# Mutating a minibinder against a PemK-like, MazF-like toxin

The target is a PemK-like, MazF-like toxin from a type II toxin-antitoxin system of Clostridia. Its binding site lies mainly along one helix, with contributions from nearby loops and a strand.

Target sequence, which may be one domain of the protein: MSDKNEVTAPYRSLQLYDIREFEVGEAYYIKDELIRIPTIDRSTEERNYHPGRRVVIAHNSNLNADPTWPLVHVAPLSHRVDLMRETDIEVTTNPDDGDGVAVDSIIQLALVQPVLKVDLERKVGKLSREKIAEMLALQEDMLLGEVEPLEE

Starting minibinder, 74 residues: QRERLLRSTQQRAARRYGIPLRAIVDAFNDSRSVEEFDARMRAMARAQGVDVEDPEFKRHLQILSLFNEAALAQ

Backbone model:
């Protein structure tokens, strides 16, 4: 019908509107250049961008389902399991889990960061209930200064 | 990793809400469904004077309930 501003006034950033209801633990693709990795990004050497980056919705926020709220917090996945730190969650590939993890990976909770919902591309899966619980528990430990060293 | 994070979460709930850790562990191990576990945790919290609608309590309970649901599925 007519293009009238009165019905879209509270949605002035309609290019950021996203009707998808994001849930904690869901995995998505995003363009790798949209994920900040401060240690590498600070380097004067060129960062090796992947064609895409898998990320996991890291916060259990009621704003994840609000189409007028443009942000969601995500943690990137990395295949560099050899670089695992005490703030990472290890995820082993298991086709039965449907989590979209194609290779053994770590969820890098130290890099939890906001991204625009509209920049999240296709959903690749959802973490198991166990991994969602681990992710939320570790983030709480990080918030409260209670992270424990990795065990051998 | 799972066992450490579960233990940390149970210990924090006990410390924060004054629920004996043994009671939390027993509720976790004895419940036959996540709904039963949730109800037992809420009842124990109410007995300690906790507002079970408090967002912080709900967050703690949600995390424990996810661990419990995962354990029951095994």

The target's site mixes nonpolar residues (I132, A133, L136, A137, L138, L144) with acidic ones (E130, E134, E140, D141, E146) and the basic R129. The binder meets it with helices 1 and 4.

Each design mutates the best binder so far, called the template. All structures and outcomes here are computed predictions, and none has been measured in an experiment.

## R59F

What happens when phenylalanine replaces R59 in the binder's helix 4?

R59F is predicted to strengthen binding greatly. The arginine forms a salt bridge with target E140, whereas the ring lies against both L136 and E140. Binder L66 also gains contact with target I132, while binder R15 and F67 lose target E146 and A137, respectively. The added nonpolar packing probably outweighs these losses. This design becomes the template.

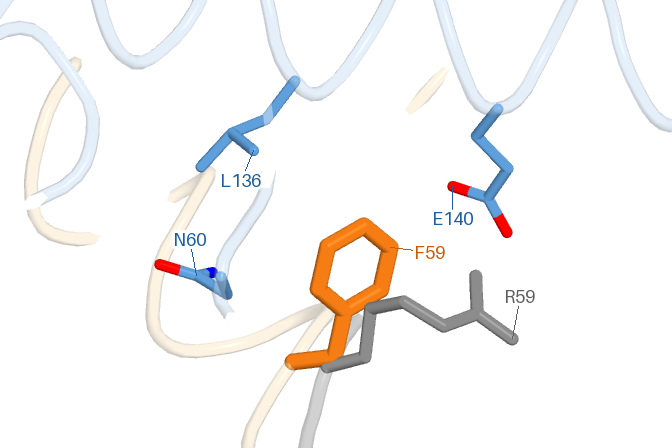
R59F, with the old side chain in gray, the new one in orange and target N60, L136 and E140 in blue. Dashes in these pictures mark polar contacts in a single prediction; the text follows the consensus of the predictions, so the two can differ.

## Q62F

How does phenylalanine fare one turn along helix 4, at Q62?

Q62F is expected to hurt, so glutamine stays. The hydrogen bond to target N60 disappears, and the new ring rests on target L136 while binder F59 loses that contact. The two rings may be competing for one leucine.

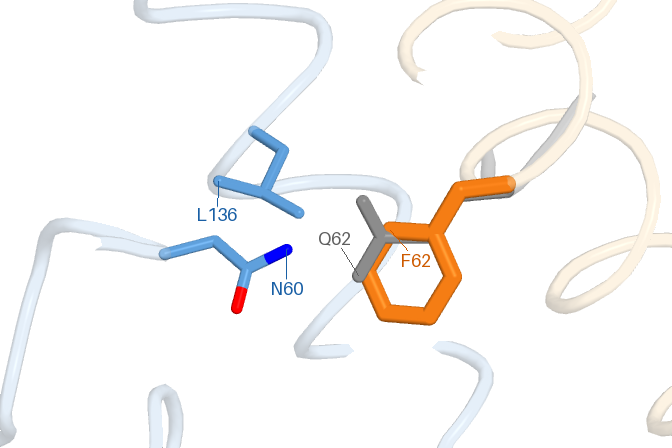
Q62F beside target N60 and L136.

## R12F

What does phenylalanine do in place of R12 in helix 1?

R12F is predicted to be very damaging and is dropped. Arginine forms salt bridges with target E140, D141 and E146 and lies against E140 and L144. The ring only grazes the latter two, and binder S8 loses its hydrogen bond to target D141. A bulky hydrophobic group seems poorly suited to this acidic cluster.

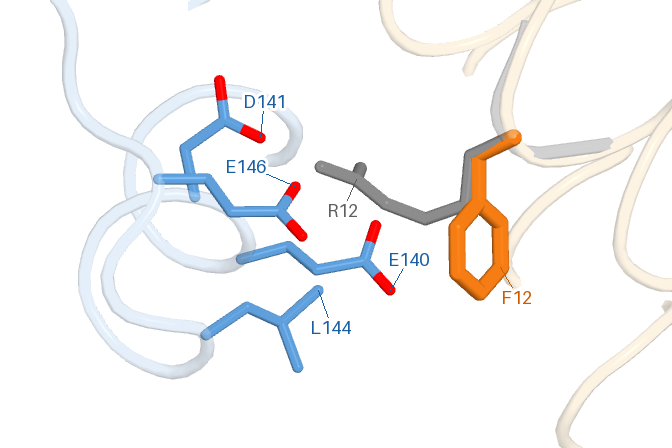
R12F with target E140, D141, L144 and E146.

## R2S

What follows from shortening R2, at the start of helix 1, to serine?

R2S is predicted to be advantageous. Serine gives up a salt bridge to target E130 but touches and hydrogen-bonds to both E130 and E134. A small polar residue may fit more closely against these glutamates. The mutation joins R59F in the template.

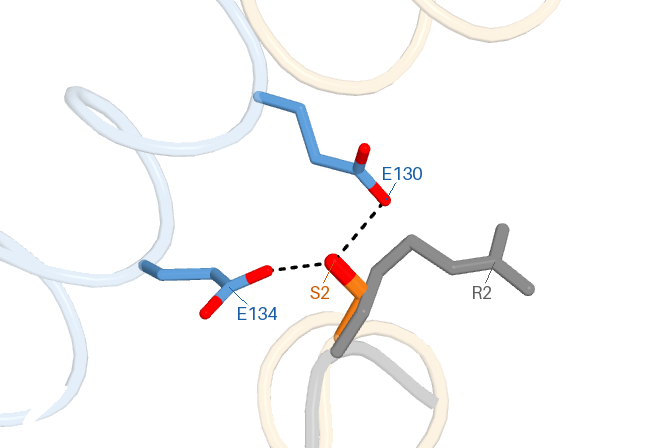
R2S beside target E130 and E134.

## S2R+Q62G

What if arginine returns to position 2 while Q62 becomes glycine?

S2R+Q62G is predicted to weaken binding greatly, and neither mutation is kept. Arginine trades serine's hydrogen bonds for the salt bridge to target E130. Glycine loses glutamine's contacts with target N60 and L136, and binder F59 and I63 also lose some packing. Glycine may destabilize helix 4, adding to the cost of reversing R2S, but it is not examined alone.

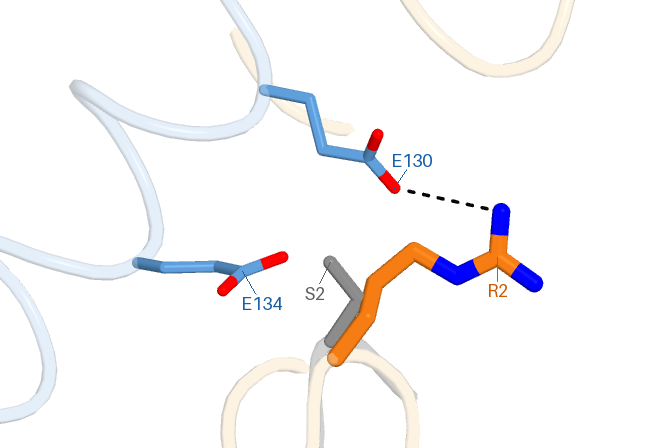
The S2R mutation of this pair, with target E130 and E134.

## L5K+L66E

How does the binder respond to lysine at L5 in helix 1 and glutamate at L66 in helix 4?

L5K+L66E is expected to hurt badly and is discarded. In the template, L5 rests against target E134, A137 and L138, and L66 against R129, I132 and A133. The mutant cannot be placed reliably on the target, so its contacts are unknown. Burying charges against nonpolar surface is a plausible cost, though neither mutation can be singled out.

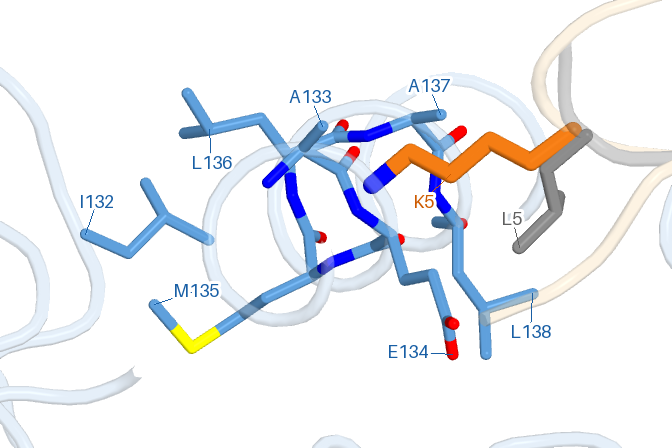
L5K, overlaid on the template's pose, near target E134, A137 and L138.

## R12I

What is the effect of isoleucine at binder position 12?

R12I is predicted to be damaging, so arginine remains. Isoleucine forms no salt bridges and only brushes target E140, D141 and L144, while binder I63 loses contact with target A133. Like phenylalanine, it offers the acidic groups no polar partner, which may explain the loss.

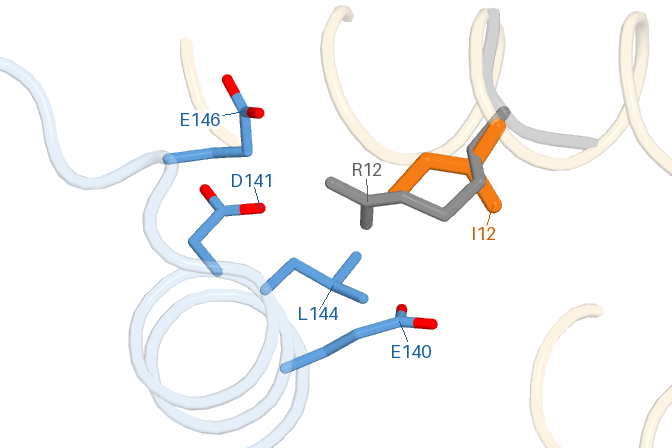
R12I with target E140, D141, L144 and E146.

## Y17H+L66Y

What comes of pairing histidine at Y17 in helix 1 with tyrosine at L66 in helix 4?

Y17H+L66Y is expected to help, and both mutations enter the template. Position 17 has no lasting contact with the target before or after. Y66 keeps leucine's contacts with target R129 and I132 but not A133. Binder F67 gains packing against target E130, while binder S2 and E69 lose some of theirs. A ring may suit the surface formed by R129 and I132, but the gain can only be assigned to the pair.

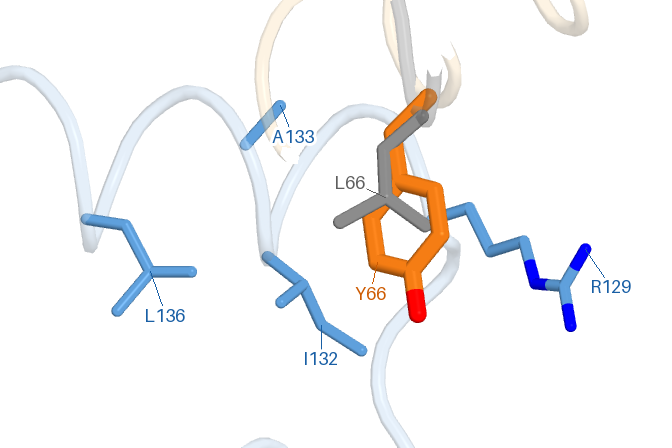
L66Y with target R129, I132, A133 and L136.

## R12N

How does asparagine compare with arginine at position 12?

R12N is predicted to be tolerated, with no clear gain, so the template keeps arginine. Asparagine touches only target E140, giving up the salt bridges, the L144 contact and a hydrogen bond to the A137 backbone. Binder Y66 gains contact with target A133. Set beside R12F and R12I, this suggests that polarity matters more here than charge, although the templates differ.

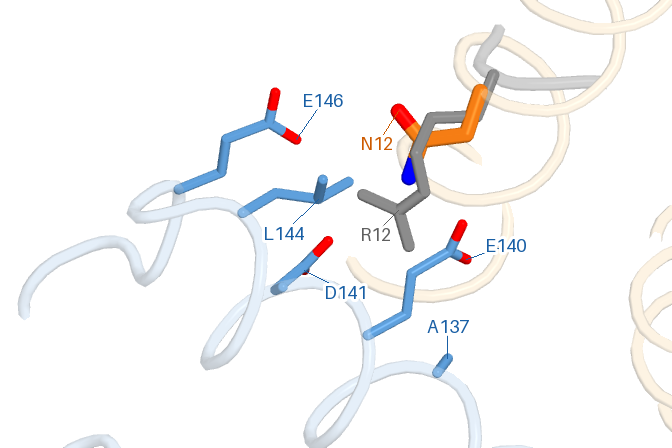
R12N with target A137, E140, D141, L144 and E146.

## S2R

What does arginine at position 2 do by itself in this template?

S2R is predicted to leave binding about the same, and serine stays. Hydrogen bonds to target E130 and E134 give way to packing and a salt bridge with E130. Serine's earlier advantage may depend on context, since it packs less closely against these glutamates in the present template.

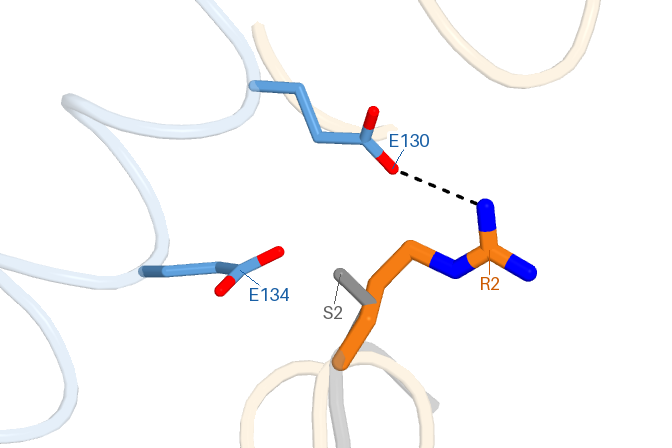
S2R beside target E130 and E134.

## S8L

What happens when S8 in helix 1 becomes leucine?

S8L is predicted to weaken binding and is not adopted. Serine hydrogen-bonds to target D141, while leucine makes only glancing contact with it. The aspartate loses a polar partner and apparently gets little packing in return.

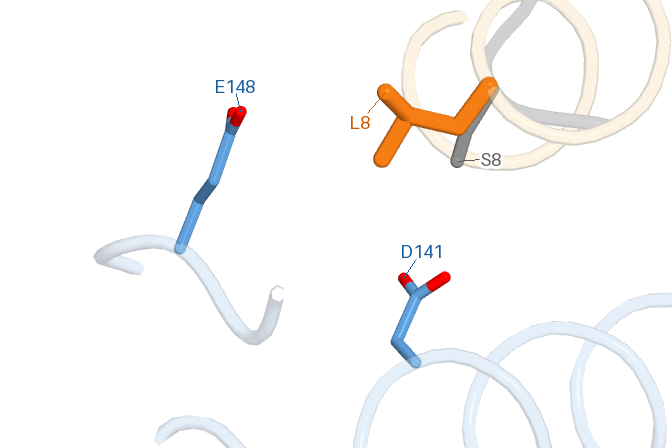
S8L near target D141 and E148.

## S2R+Q11E

How do arginine at position 2 and glutamate at position 11 work together in helix 1?

S2R+Q11E is predicted to be neutral, leaving the template unchanged. Arginine again swaps serine's hydrogen bonds for a salt bridge to target E130. Neither residue at position 11 holds a contact with the target, which may be why the extra negative charge is accommodated.

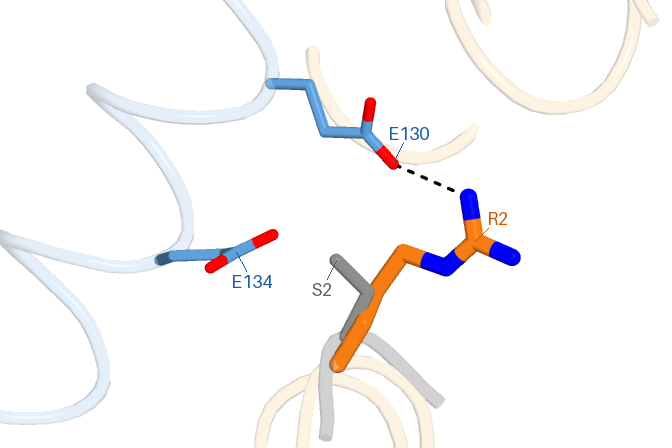
S2R, from the pair with Q11E, beside target E130 and E134.

## F59M

What changes with methionine in place of F59 in helix 4?

F59M is expected to hurt, so the ring is retained. Methionine still lies against target E140 but loses L136, and binder E56 now sits close to the like-charged E140. Both arginine and methionine miss L136, supporting the idea that phenylalanine's benefit comes from covering it.

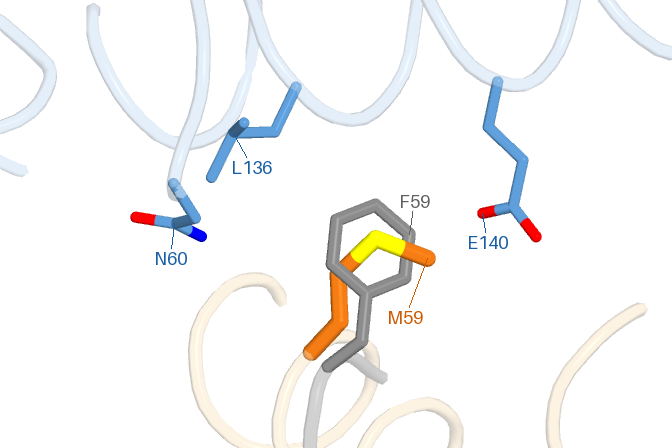
F59M with target N60, L136 and E140.

## I63Y

How does tyrosine fare at I63 in helix 4?

I63Y is predicted to be severely damaging and is set aside. Isoleucine sits against target A133, L136 and A137, in the nonpolar middle of the site. No dependable arrangement of the complex emerges with tyrosine. Its long, rigid side chain is probably too large for a place where the helices meet closely.

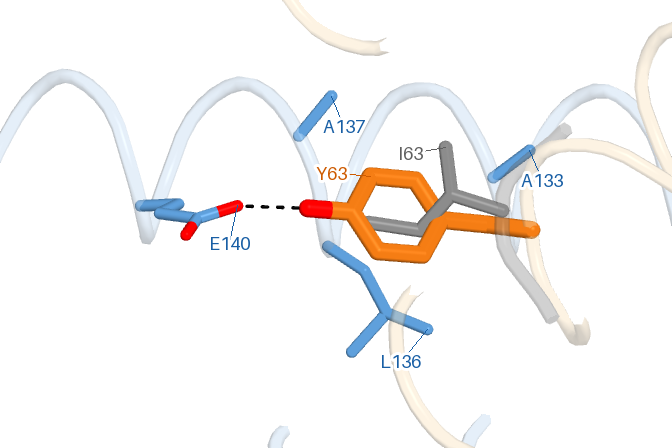
I63Y with target A133, L136, A137 and E140.

## F67Y

What does adding a hydroxyl to F67 in helix 4 do?

F67Y is predicted to weaken binding, and phenylalanine stays. Both rings touch target E130, A133 and E134, so the contacts do not explain the difference. One possibility is that the hydroxyl is partly buried without a good hydrogen bond.

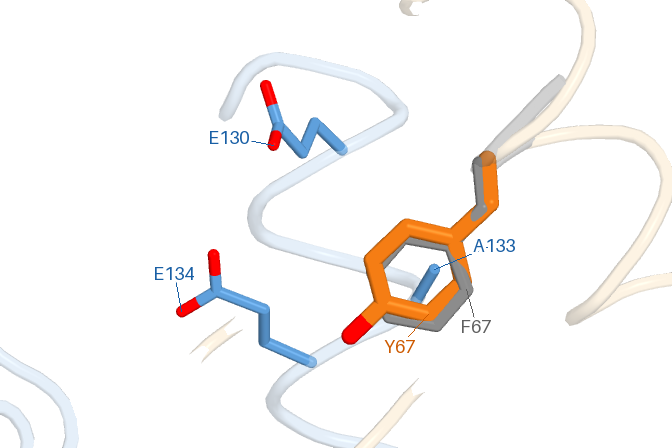
F67Y beside target E130, A133 and E134.

## I63L

What if I63 becomes its isomer, leucine?

I63L is expected to hurt and is not carried forward. Leucine meets the same target residues, A133, L136 and A137, but binder F59 loses its packing against target E140, as does F67 against E130. Isoleucine's branching may help seat the neighboring rings.

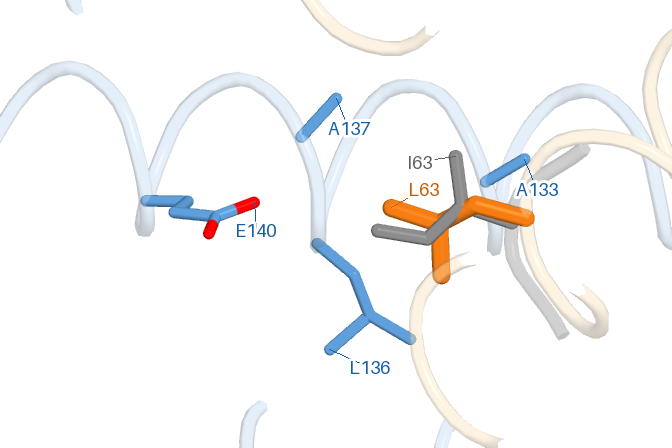
I63L with target A133, L136, A137 and E140.

## Q1R

What is the effect of arginine at Q1, in the binder's N-terminal loop?

Q1R is predicted to be tolerated without improving on the template, which keeps glutamine. Glutamine skims target M84, D88 and I89, whereas arginine hydrogen-bonds to the backbone of E86 and D88. Such bonds at a flexible chain end may barely repay the cost of ordering it.

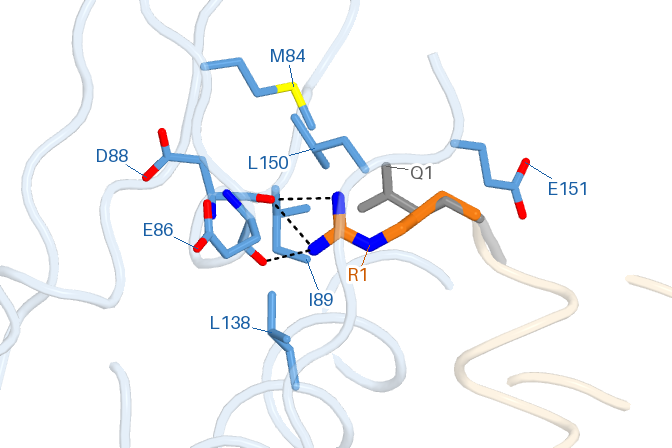
Q1R near target M84, E86, D88 and I89.

## Y66E

What happens when glutamate replaces Y66 in helix 4?

Y66E is predicted to weaken binding sharply, so tyrosine remains. Glutamate still touches target R129, without forming a salt bridge, and loses I132. Leucine and tyrosine both reach I132, suggesting that this position needs nonpolar bulk more than a charge complementary to R129.

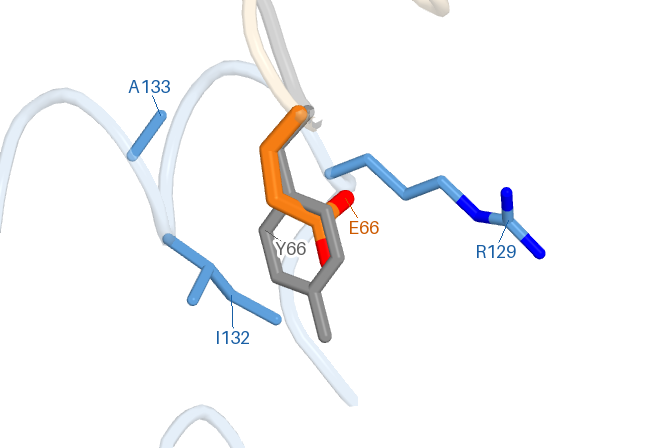
Y66E with target R129, I132 and A133.

## R2S+Y17H+R59F+L66Y

The best design overall carries R2S+Y17H+R59F+L66Y. It is predicted to bind far better than the starting binder, and its interface is modelled with confidence.

Final sequence: QSERLLRSTQQRAARRHGIPLRAIVDAFNDSRSVEEFDARMRAMARAQGVDVEDPEFKFHLQILSYFNEAALAQ

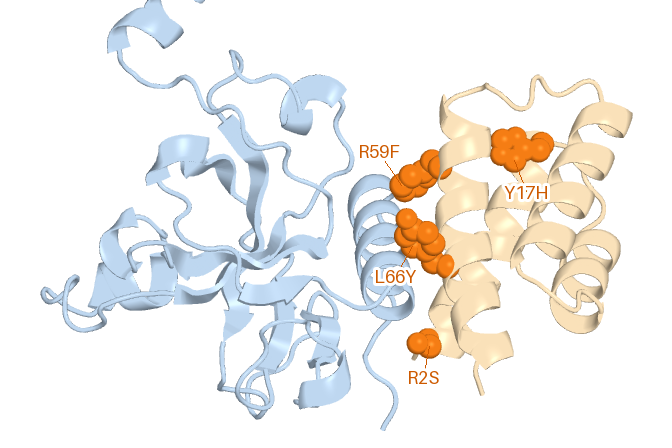
The final complex, with the target in pale blue, the binder in pale orange and the side chains that differ from the start as orange spheres.

## What this target wants from a binder

On binder helix 4, the predictions favor a closely fitted hydrophobic face. F59 covers target L136, I63 fits against A133, L136 and A137, and F67 lies over A133 and the flanking glutamates. Position 66 does best with a large, uncharged side chain that reaches target I132. At the edges, binder H60, Q62 and E69 make polar contacts with target E140, N60 and R129, respectively, though only Q62 is probed by mutation.

On helix 1, binder L5 supplies nonpolar packing, while the predictions favor polar partners for the target's acids: serine or arginine at position 2, serine at 8, and arginine or asparagine at 12. Salt bridges appear replaceable when another suitable contact takes over.

The predictions argue against hydrophobic residues at binder positions 8 and 12, methionine or arginine at 59, phenylalanine at 62, a larger or differently branched residue at 63, glutamate at 66 and tyrosine at 67. Lysine at 5 and glycine at 62 are also suspect, although each appears only alongside another mutation.